The target is a MerR family transcriptional regulator.

Target sequence: MASTPKQTLTGLILDDNCLFTLDEMSKACAVRIEFIIELVDEGIVEPMQRQRKQSQWSFTGRSMLRVRKARRLQQDLGINLAGIALVLDMLEENERLRERLSRLL

Starting nanobody binder, numbered sequentially along the chain: QVQLVETGGGLVQAGGSLRLSCVASGGGFDLIKMGWFRQAPGKERDFVAGIGWSSGNTYYQDSVKGRFTISRDNAKNTVYLQMNSLKPEDTAVYYCKALAVNKANPEELLDVWGRGTLVTVSS

Backbone model:
């Protein structure tokens, strides 16, 4: 039984029932609301009820962290949103594989 | 530097009530969320309740829904946990937690724990 160490940021962030509004996402990620909307349109992050008005959207803490990663990738590497989506998917798959490996060791 | 100070813990009989308070002080931050966690003897620290600072949206662990109420006073940078119908299994150290951003560098998330306050529920 191997486990990944919990980080101190995870308490309020990783509880799937503790959600962020679009405004809270913008503040927590230091991005304009328009950037988050672009990420939703590209399918990089998904609000809980996408069919609702944007003012009614809510996001998980995992989505908040994903937006922060997307911002860093855009700022640091200058890649477009399609590239950001690919990198984020690859990073998540890598993390998933590492977690499976740690449980086998 | 954000500092969190809890008050309101103590000894109470089963079925009773307590109200916890937590003040965030220190300046230089904007609050995003605040919440409460608890750690029973021999257990890991578990989420209890959270509140979005600007939205006022509340979130609860299933075991406390209907008994506990989280609220906040934005002007005082204070979050409250009203705990009603207390049970012995609610006995724990209760910790306040805040998620904030640094005003001078909003890319920096601040995630701060309080010192904790003991709640003991006797039969």
């Amino acid at each position: 039984m191997a486990s990944t160490p919990k980080q101190t940021l995870t308490g309020l962030i990783l509880d799937d029932n503790c959600l962020f509004t679009l405004d809270e996402m913008s503040k927590a990620c230091a991005v304009r609301i328009e950037f988050i909307i672009e990420l939703v349109d590209e399918g990089i992050v998904e609000p809980m009820q996408r069919q609702r008005k944007q003012s009614q959207w809510s996001f998980t803490g995992r989505s908040m962290l994903r937006v922060r990663k997307a911002r860093r990738l855009q700022q640091d590497l200058g890649i477009n949103l399609a590239g950001i989506a690919l990198v984020l998917d690859m990073l998540e798959e890598n993390e998933r594989l590492r977690e499976r490996l740690s449980r086998l060791l | 530097q954000v500092q969190l100070v809890e008050t309101g813990g103590g000894l109470v009989q089963a079925g009773g009530s307590l109200r916890l308070s937590c003040v965030a002080s220190g300046g230089g931050f904007d609050l995003i969320k605040m919440g409460w966690f608890r750690q029973a003897p021999g257990k890991e620290r578990d989420f209890v309740a959270g509140i979005g600072w600007s939205s006022g949206n509340t979130y609860y662990q299933d075991s406390v829904k209907g008994r506990f109420t989280i609220s906040r006073d934005n002007a005082k940078n204070t979050v409250y946990l009203q705990m009603n119908s207390l049970k012995p299994e609610d006995t724990a150290v209760y910790y306040c937690k805040a998620l904030a951003v640094n005003k001078a560098n909003p890319e920096e998330l601040l995630d701060v724990w309080g010192r904790g306050t003991l709640v003991t529920v006797s039969s």

All structures and binding outcomes described here are computed predictions, not measurements.

## Mutant 1

With N57L and L109Q, the binder scores far below the starting design, which remains the parent sequence. In the parent, CDR2 residue Asn57 grazes target Thr21, while CDR3 residue Leu109 rests against target Ala28 and Arg68. Glutamine may suit that nonpolar contact poorly, but the mutant cannot be placed reliably on the target.

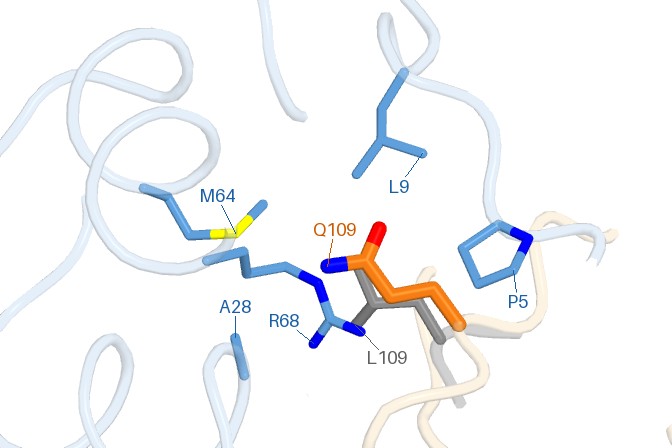
L109Q near target Ala28, Met64 and Arg68, with the old side chain gray, the new one orange and target residues blue. In every panel, a dashed line is a polar contact in that particular model; only those that persist from model to model count as bonds in the text.

## Mutant 2

The CDR1 changes K33V and G35D are predicted to weaken binding. Binder Lys33 lies against target Cys18 and Phe20 and hydrogen-bonds to the Leu19 backbone, which a valine side chain cannot do. Binder Gly35 just reaches target Leu12, so aspartate could put a charge beside a hydrophobic group. The mutant's pose is uncertain.

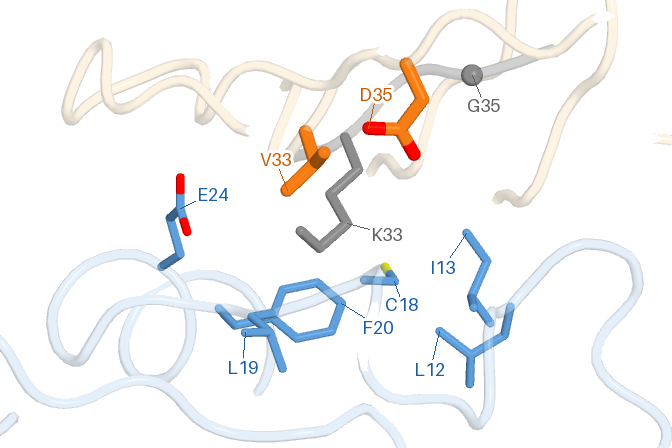
K33V and G35D with target Leu12, Cys18, Leu19 and Phe20.

## Mutant 3

Combining L109F and D111E in CDR3 gives a design that is inferior by the score. Phenylalanine contacts target Ile13 and Met64 in place of Ala28 and Arg68, while the longer glutamate keeps target Leu9 and adds Ile13. The ring may fit poorly where leucine sat, although neither change is tested alone.

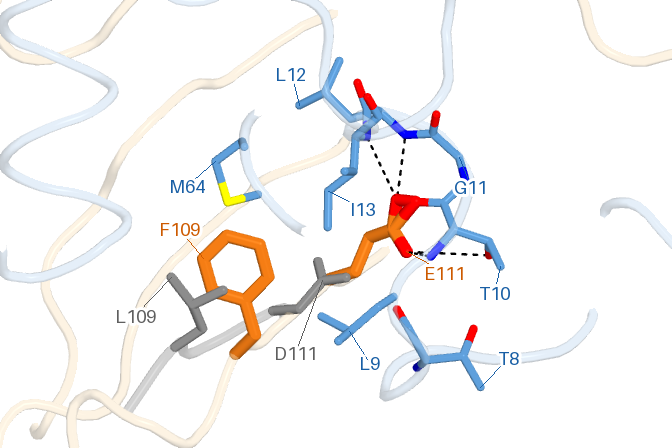
L109F and D111E with target Leu9, Ile13 and Met64.

## Mutant 4

When L109E accompanies D111Y, the modelled interface deteriorates and no dependable pose emerges. A carboxylate replaces the leucine beside target Ala28 and Arg68, and a bulky ring replaces the aspartate beside target Leu9. Any attraction to the arginine may fail to repay the lost hydrophobic contact.

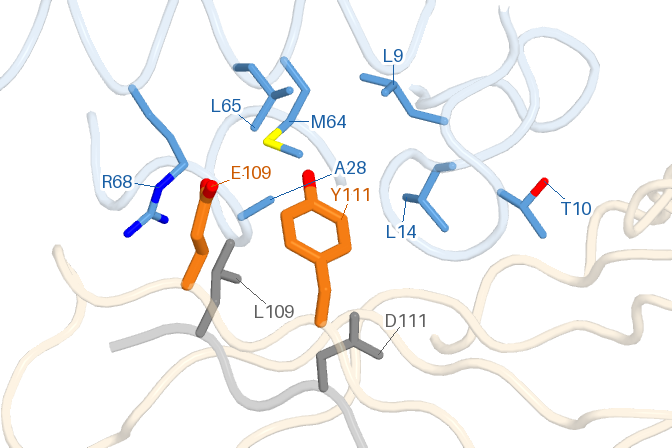
L109E and D111Y with target Leu9, Ala28, Met64 and Arg68.

## Mutant 5

The K33S and L109F mutant is predicted to bind far more weakly, and its placement is unresolved. Serine is probably too short to reproduce lysine's hydrogen bond to the target Leu19 backbone, while phenylalanine may crowd the site at target Ala28 and Arg68.

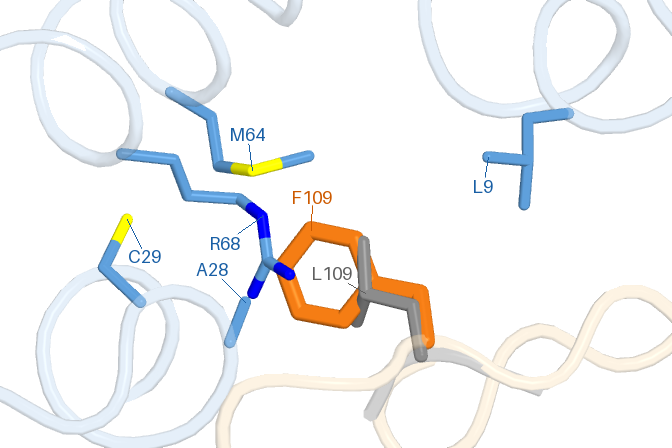
L109F overlaid on the parent pose, near target Ala28, Met64 and Arg68.

## Mutant 6

Y59M with D111S scores below the parent sequence, still the starting design. In CDR2, Tyr59 covers target Asn17, Cys18 and Leu19 and hydrogen-bonds to the Leu19 backbone. Methionine lacks its flat ring, and serine offers target Leu9 less surface than aspartate. Either loss could matter, but there is no reliable pose to consult.

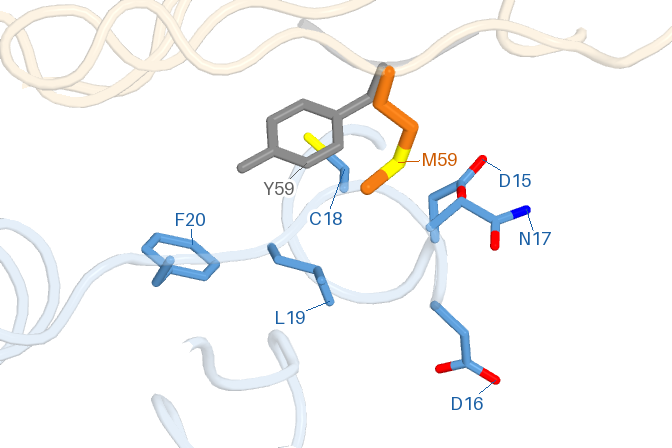
Y59M overlaid on the parent pose, beside target Asn17, Cys18 and Leu19.

## Mutant 7

With the CDR3 changes N102R and D111E, the modelled interface improves, and this mutant becomes the parent sequence. Binder position 102 makes no persistent target contact before or after, whereas Glu111 reaches target Ile13 as well as Leu9. Elsewhere, binder Lys97 gains target Gly11 and binder Leu109 gains target Met64, while binder Ile32 loses target Phe20. Glutamate's reach may help. Because mutant 3 shares D111E, the comparison suggests that L109F was costly there, though N102R could also contribute here.

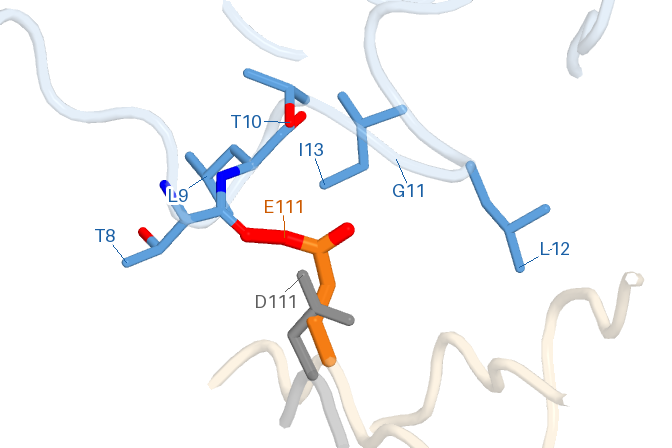
D111E beside the target segment from Thr8 to Ile13.

## Mutant 8

Y59K together with L99P is far inferior by the score and yields no trustworthy pose. Lysine replaces the ring covering target Asn17 to Leu19 with a flexible, charged chain. Proline removes the CDR3 leucine that contacts target Ile13 and Phe20, and may also distort the binder's backbone.

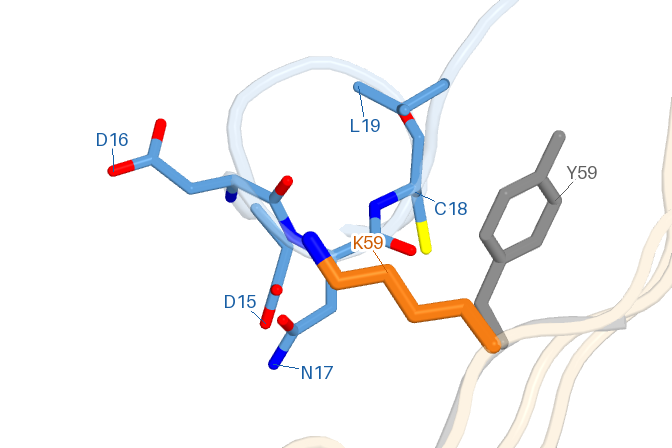
Y59K overlaid on the parent pose, beside target Asn17, Cys18 and Leu19.

## Mutant 9

A binder carrying K33Q and E107I is predicted to bind more tightly, and both changes enter the parent sequence. Binder Gln33 keeps target Phe20 and the hydrogen bond to the Leu19 backbone, loses the bond to Cys18, and trades Leu12 for Leu14. In CDR3, Ile107 retains a backbone hydrogen bond to target Arg68 but gives up Ala30 and Arg71.

The pose shifts, bringing framework Phe37 and Phe47 onto target Leu14 and returning binder Ile32 to target Phe20, while binder Lys97 loses packing against target Gly11 and Leu12. Better burial of hydrophobic Leu14 plausibly explains the pair's gain.

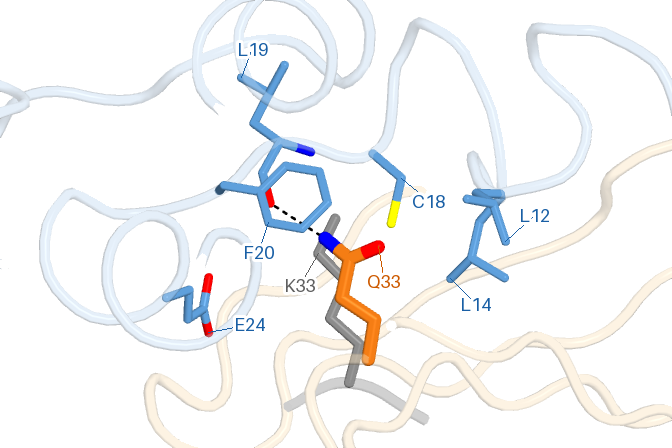
K33Q with target Leu12, Leu14, Leu19 and Phe20.

## Mutant 10

After Y59R and I107L, the modelled interface deteriorates sharply. Binder Arg59 touches only target Leu19, without tyrosine's hydrogen bond, while binder Leu107 keeps the bond to target Arg68 and adds Arg71. The pose moves, and binder Gln33, Phe37 and Phe47 all leave target Leu14. New contacts, including those of binder Glu111 with target Leu12 and Ile13, apparently do not compensate.

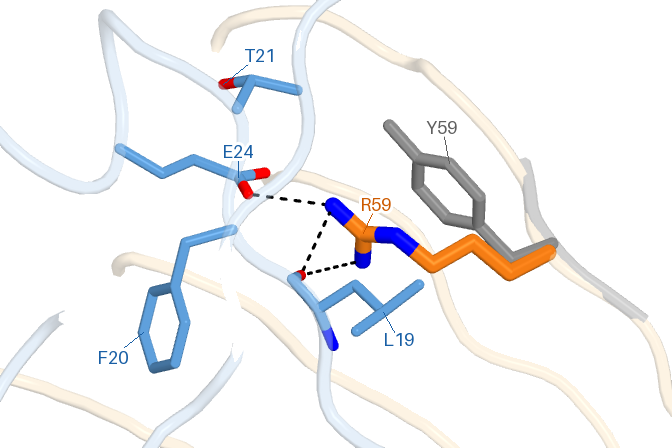
Y59R near target Leu19, Phe20 and Thr21, with the parent binder overlaid on the new pose.

## Mutant 11

The CDR3 pair L99N and E108V scores below the parent sequence. Binder Asn99 stays against target Leu12 and hydrogen-bonds to its backbone, but loses Phe20. Binder position 108 has no stable contact in either form, and binder Leu109 loses target Ala28 and Met64. The added hydrogen bond seems worth less than the lost nonpolar packing.

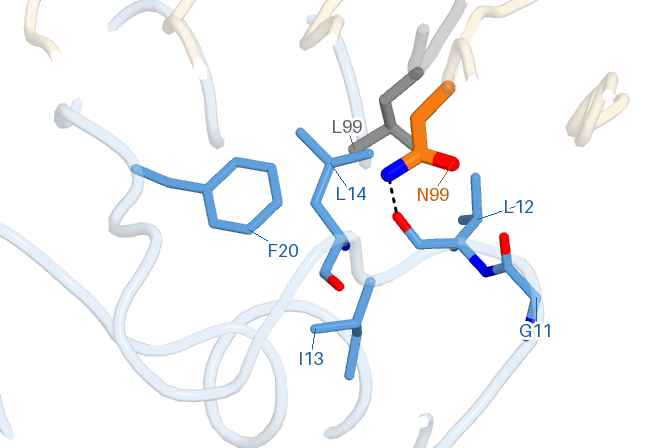
L99N with target Leu12, Leu14 and Phe20.

## Mutant 12

S54Y in CDR2 and P106F in CDR3 give much weaker predicted binding, with no settled pose. The original serine lightly touches target Asp23, Glu24 and Lys27, and the proline skims target Lys27 and Ala30. These margins may lack room for aromatic rings, and removing proline may loosen its loop.

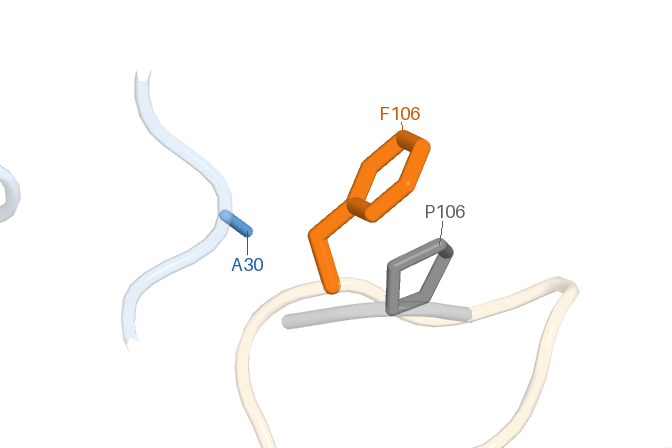
P106F overlaid on the parent pose, beside target Ala30.

## Mutant 13

Pairing Q33I with K97V produces a design far inferior by the score. Binder Ile33 contacts target Leu9, Ile13, Cys18 and Phe20 but loses the hydrogen bond to Leu19. In CDR3, Val97 meets target Leu9, whereas lysine bonded to the target Gly11 backbone and touched Leu14. The pose shifts, taking binder Phe37 and Phe47 off target Leu14. The lost hydrogen bonds may have held the target loop in register.

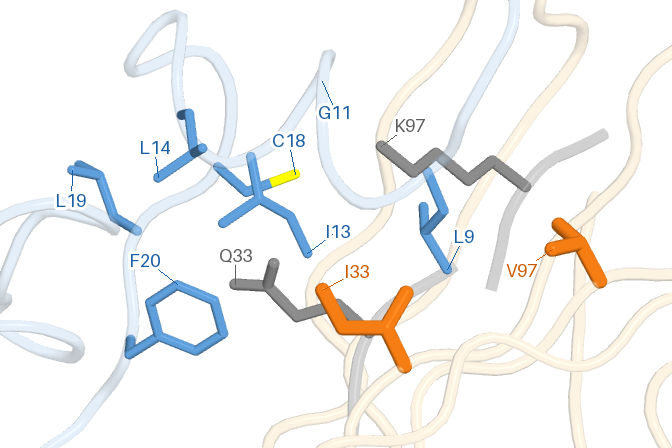
Q33I and K97V with target Leu9, Gly11, Leu14, Leu19 and Phe20.

## Mutant 14

L99F plus L109M scores far below the parent sequence. Binder Leu99 contacts target Leu12 and Phe20, and binder Leu109 sits among target Leu12, Ala28, Met64 and Arg68. Both replacements remain hydrophobic, suggesting that shape matters at one or both sites, although the mutant's pose is too uncertain to show how.

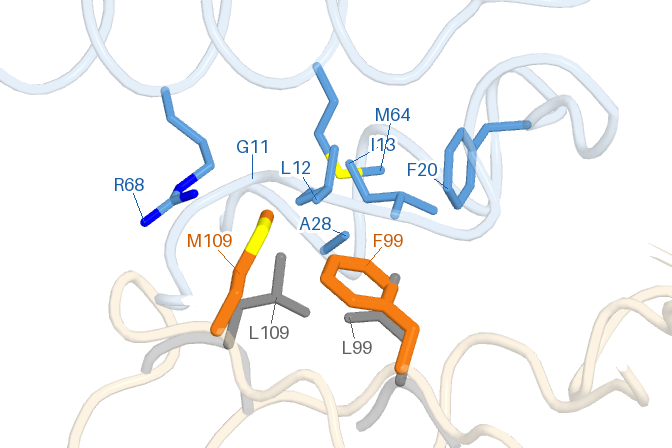
L99F and L109M with target Leu12, Phe20, Ala28, Met64 and Arg68.

## Mutant 15

With G52A and L109F, the binder is predicted to bind far more weakly and has no well-defined placement. CDR2 residue Gly52 only brushes target Glu24, but an added methyl group could strain the loop. Phenylalanine again replaces the leucine beside target Ala28 and Met64, consistent with a poor fit for a ring there.

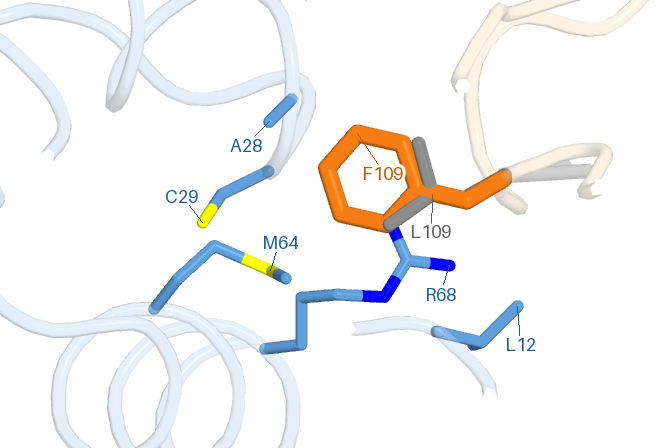
L109F overlaid on the parent pose, among target Leu12, Ala28, Met64 and Arg68.

## Mutant 16

The CDR2 changes G50L and Y59S make the modelled interface deteriorate greatly. Binder Leu50 presses against target Cys18, which glycine hardly reached, but binder Ser59 keeps only a glancing contact with target Asn17. The pose shifts, and binder Gln33, Phe37 and Phe47 lose target Leu14. Bulk at position 50 apparently cannot substitute for the ring at 59.

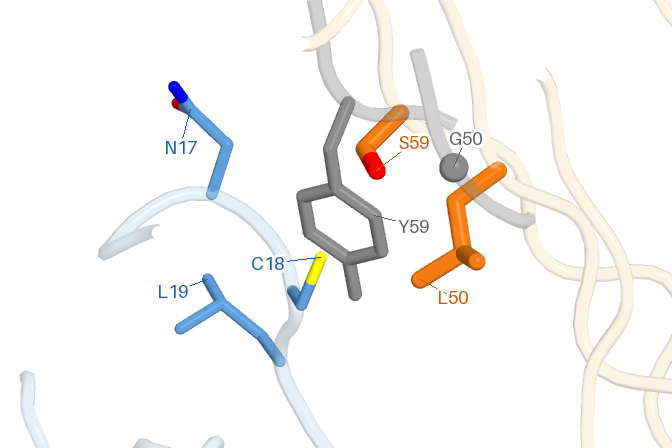
G50L and Y59S with target Asn17, Cys18 and Leu19.

## Mutant 17

Y59F with L99I is superior by the score, and both changes are kept. Binder Phe59 still covers target Asn17, Cys18 and Leu19 without tyrosine's hydrogen bond, suggesting that the ring matters more than the hydroxyl. Binder Ile99 retains target Leu12 and exchanges Phe20 for Leu14, perhaps helping to enclose that leucine. The share of each change is unresolved.

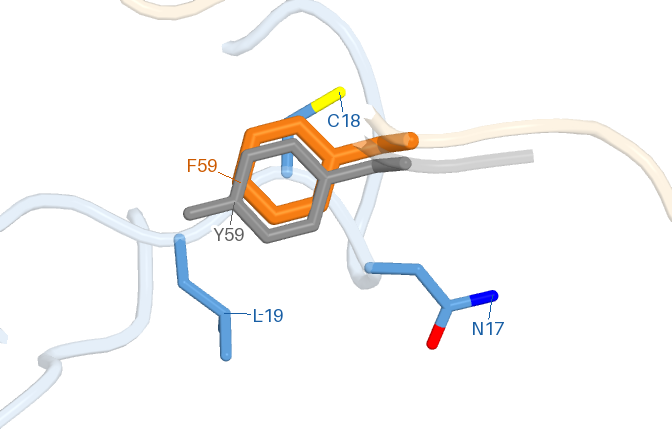
Y59F with target Asn17, Cys18 and Leu19.

## What the predictions favor

Mutant 17 is the best design overall. It carries K33Q, Y59F, L99I, N102R, E107I and D111E, scores far above the starting design, and has a confidently predicted interface.

Final sequence: QVQLVETGGGLVQAGGSLRLSCVASGGGFDLIQMGWFRQAPGKERDFVAGIGWSSGNTFYQDSVKGRFTISRDNAKNTVYLQMNSLKPEDTAVYYCKAIAVRKANPIELLEVWGRGTLVTVSS

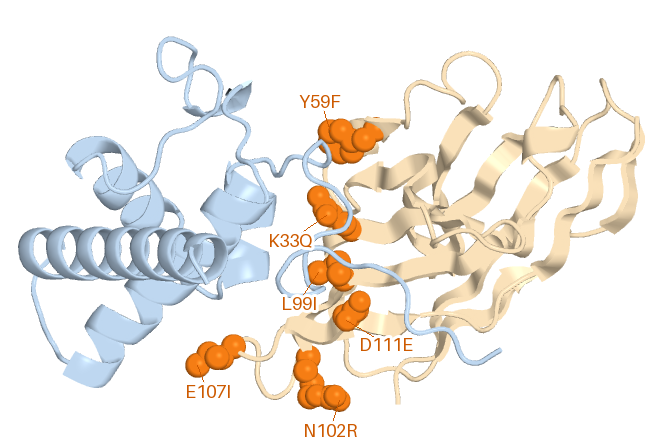
The final complex, with the target pale blue, the binder pale orange and side chains that differ from the start as orange spheres.

The predictions favor a binder that covers the target's hydrophobic loop residues Leu12, Leu14 and Phe20 while hydrogen-bonding to the nearby backbone. Binder Ile32, Phe37 and Ile99 supply nonpolar cover, and the long polar side chains of binder Gln33 and Lys97 bond to target Leu19 and Gly11. An aromatic ring is preferred at binder position 59, leucine or isoleucine at 99, and leucine at 109, against target Leu12, Met64 and Arg68. On the target helices, binder Ser54 and Ser55 bond to Glu24, and the backbone of binder Ile107 bonds to Arg68.

Because changes come in pairs, these positional preferences are inferences. The predictions disfavor removing the ring at binder position 59, placing short or purely nonpolar side chains at 33, replacing Leu109, using proline, asparagine or phenylalanine at 99, and adding bulk at the small CDR2 positions 50, 52 and 54.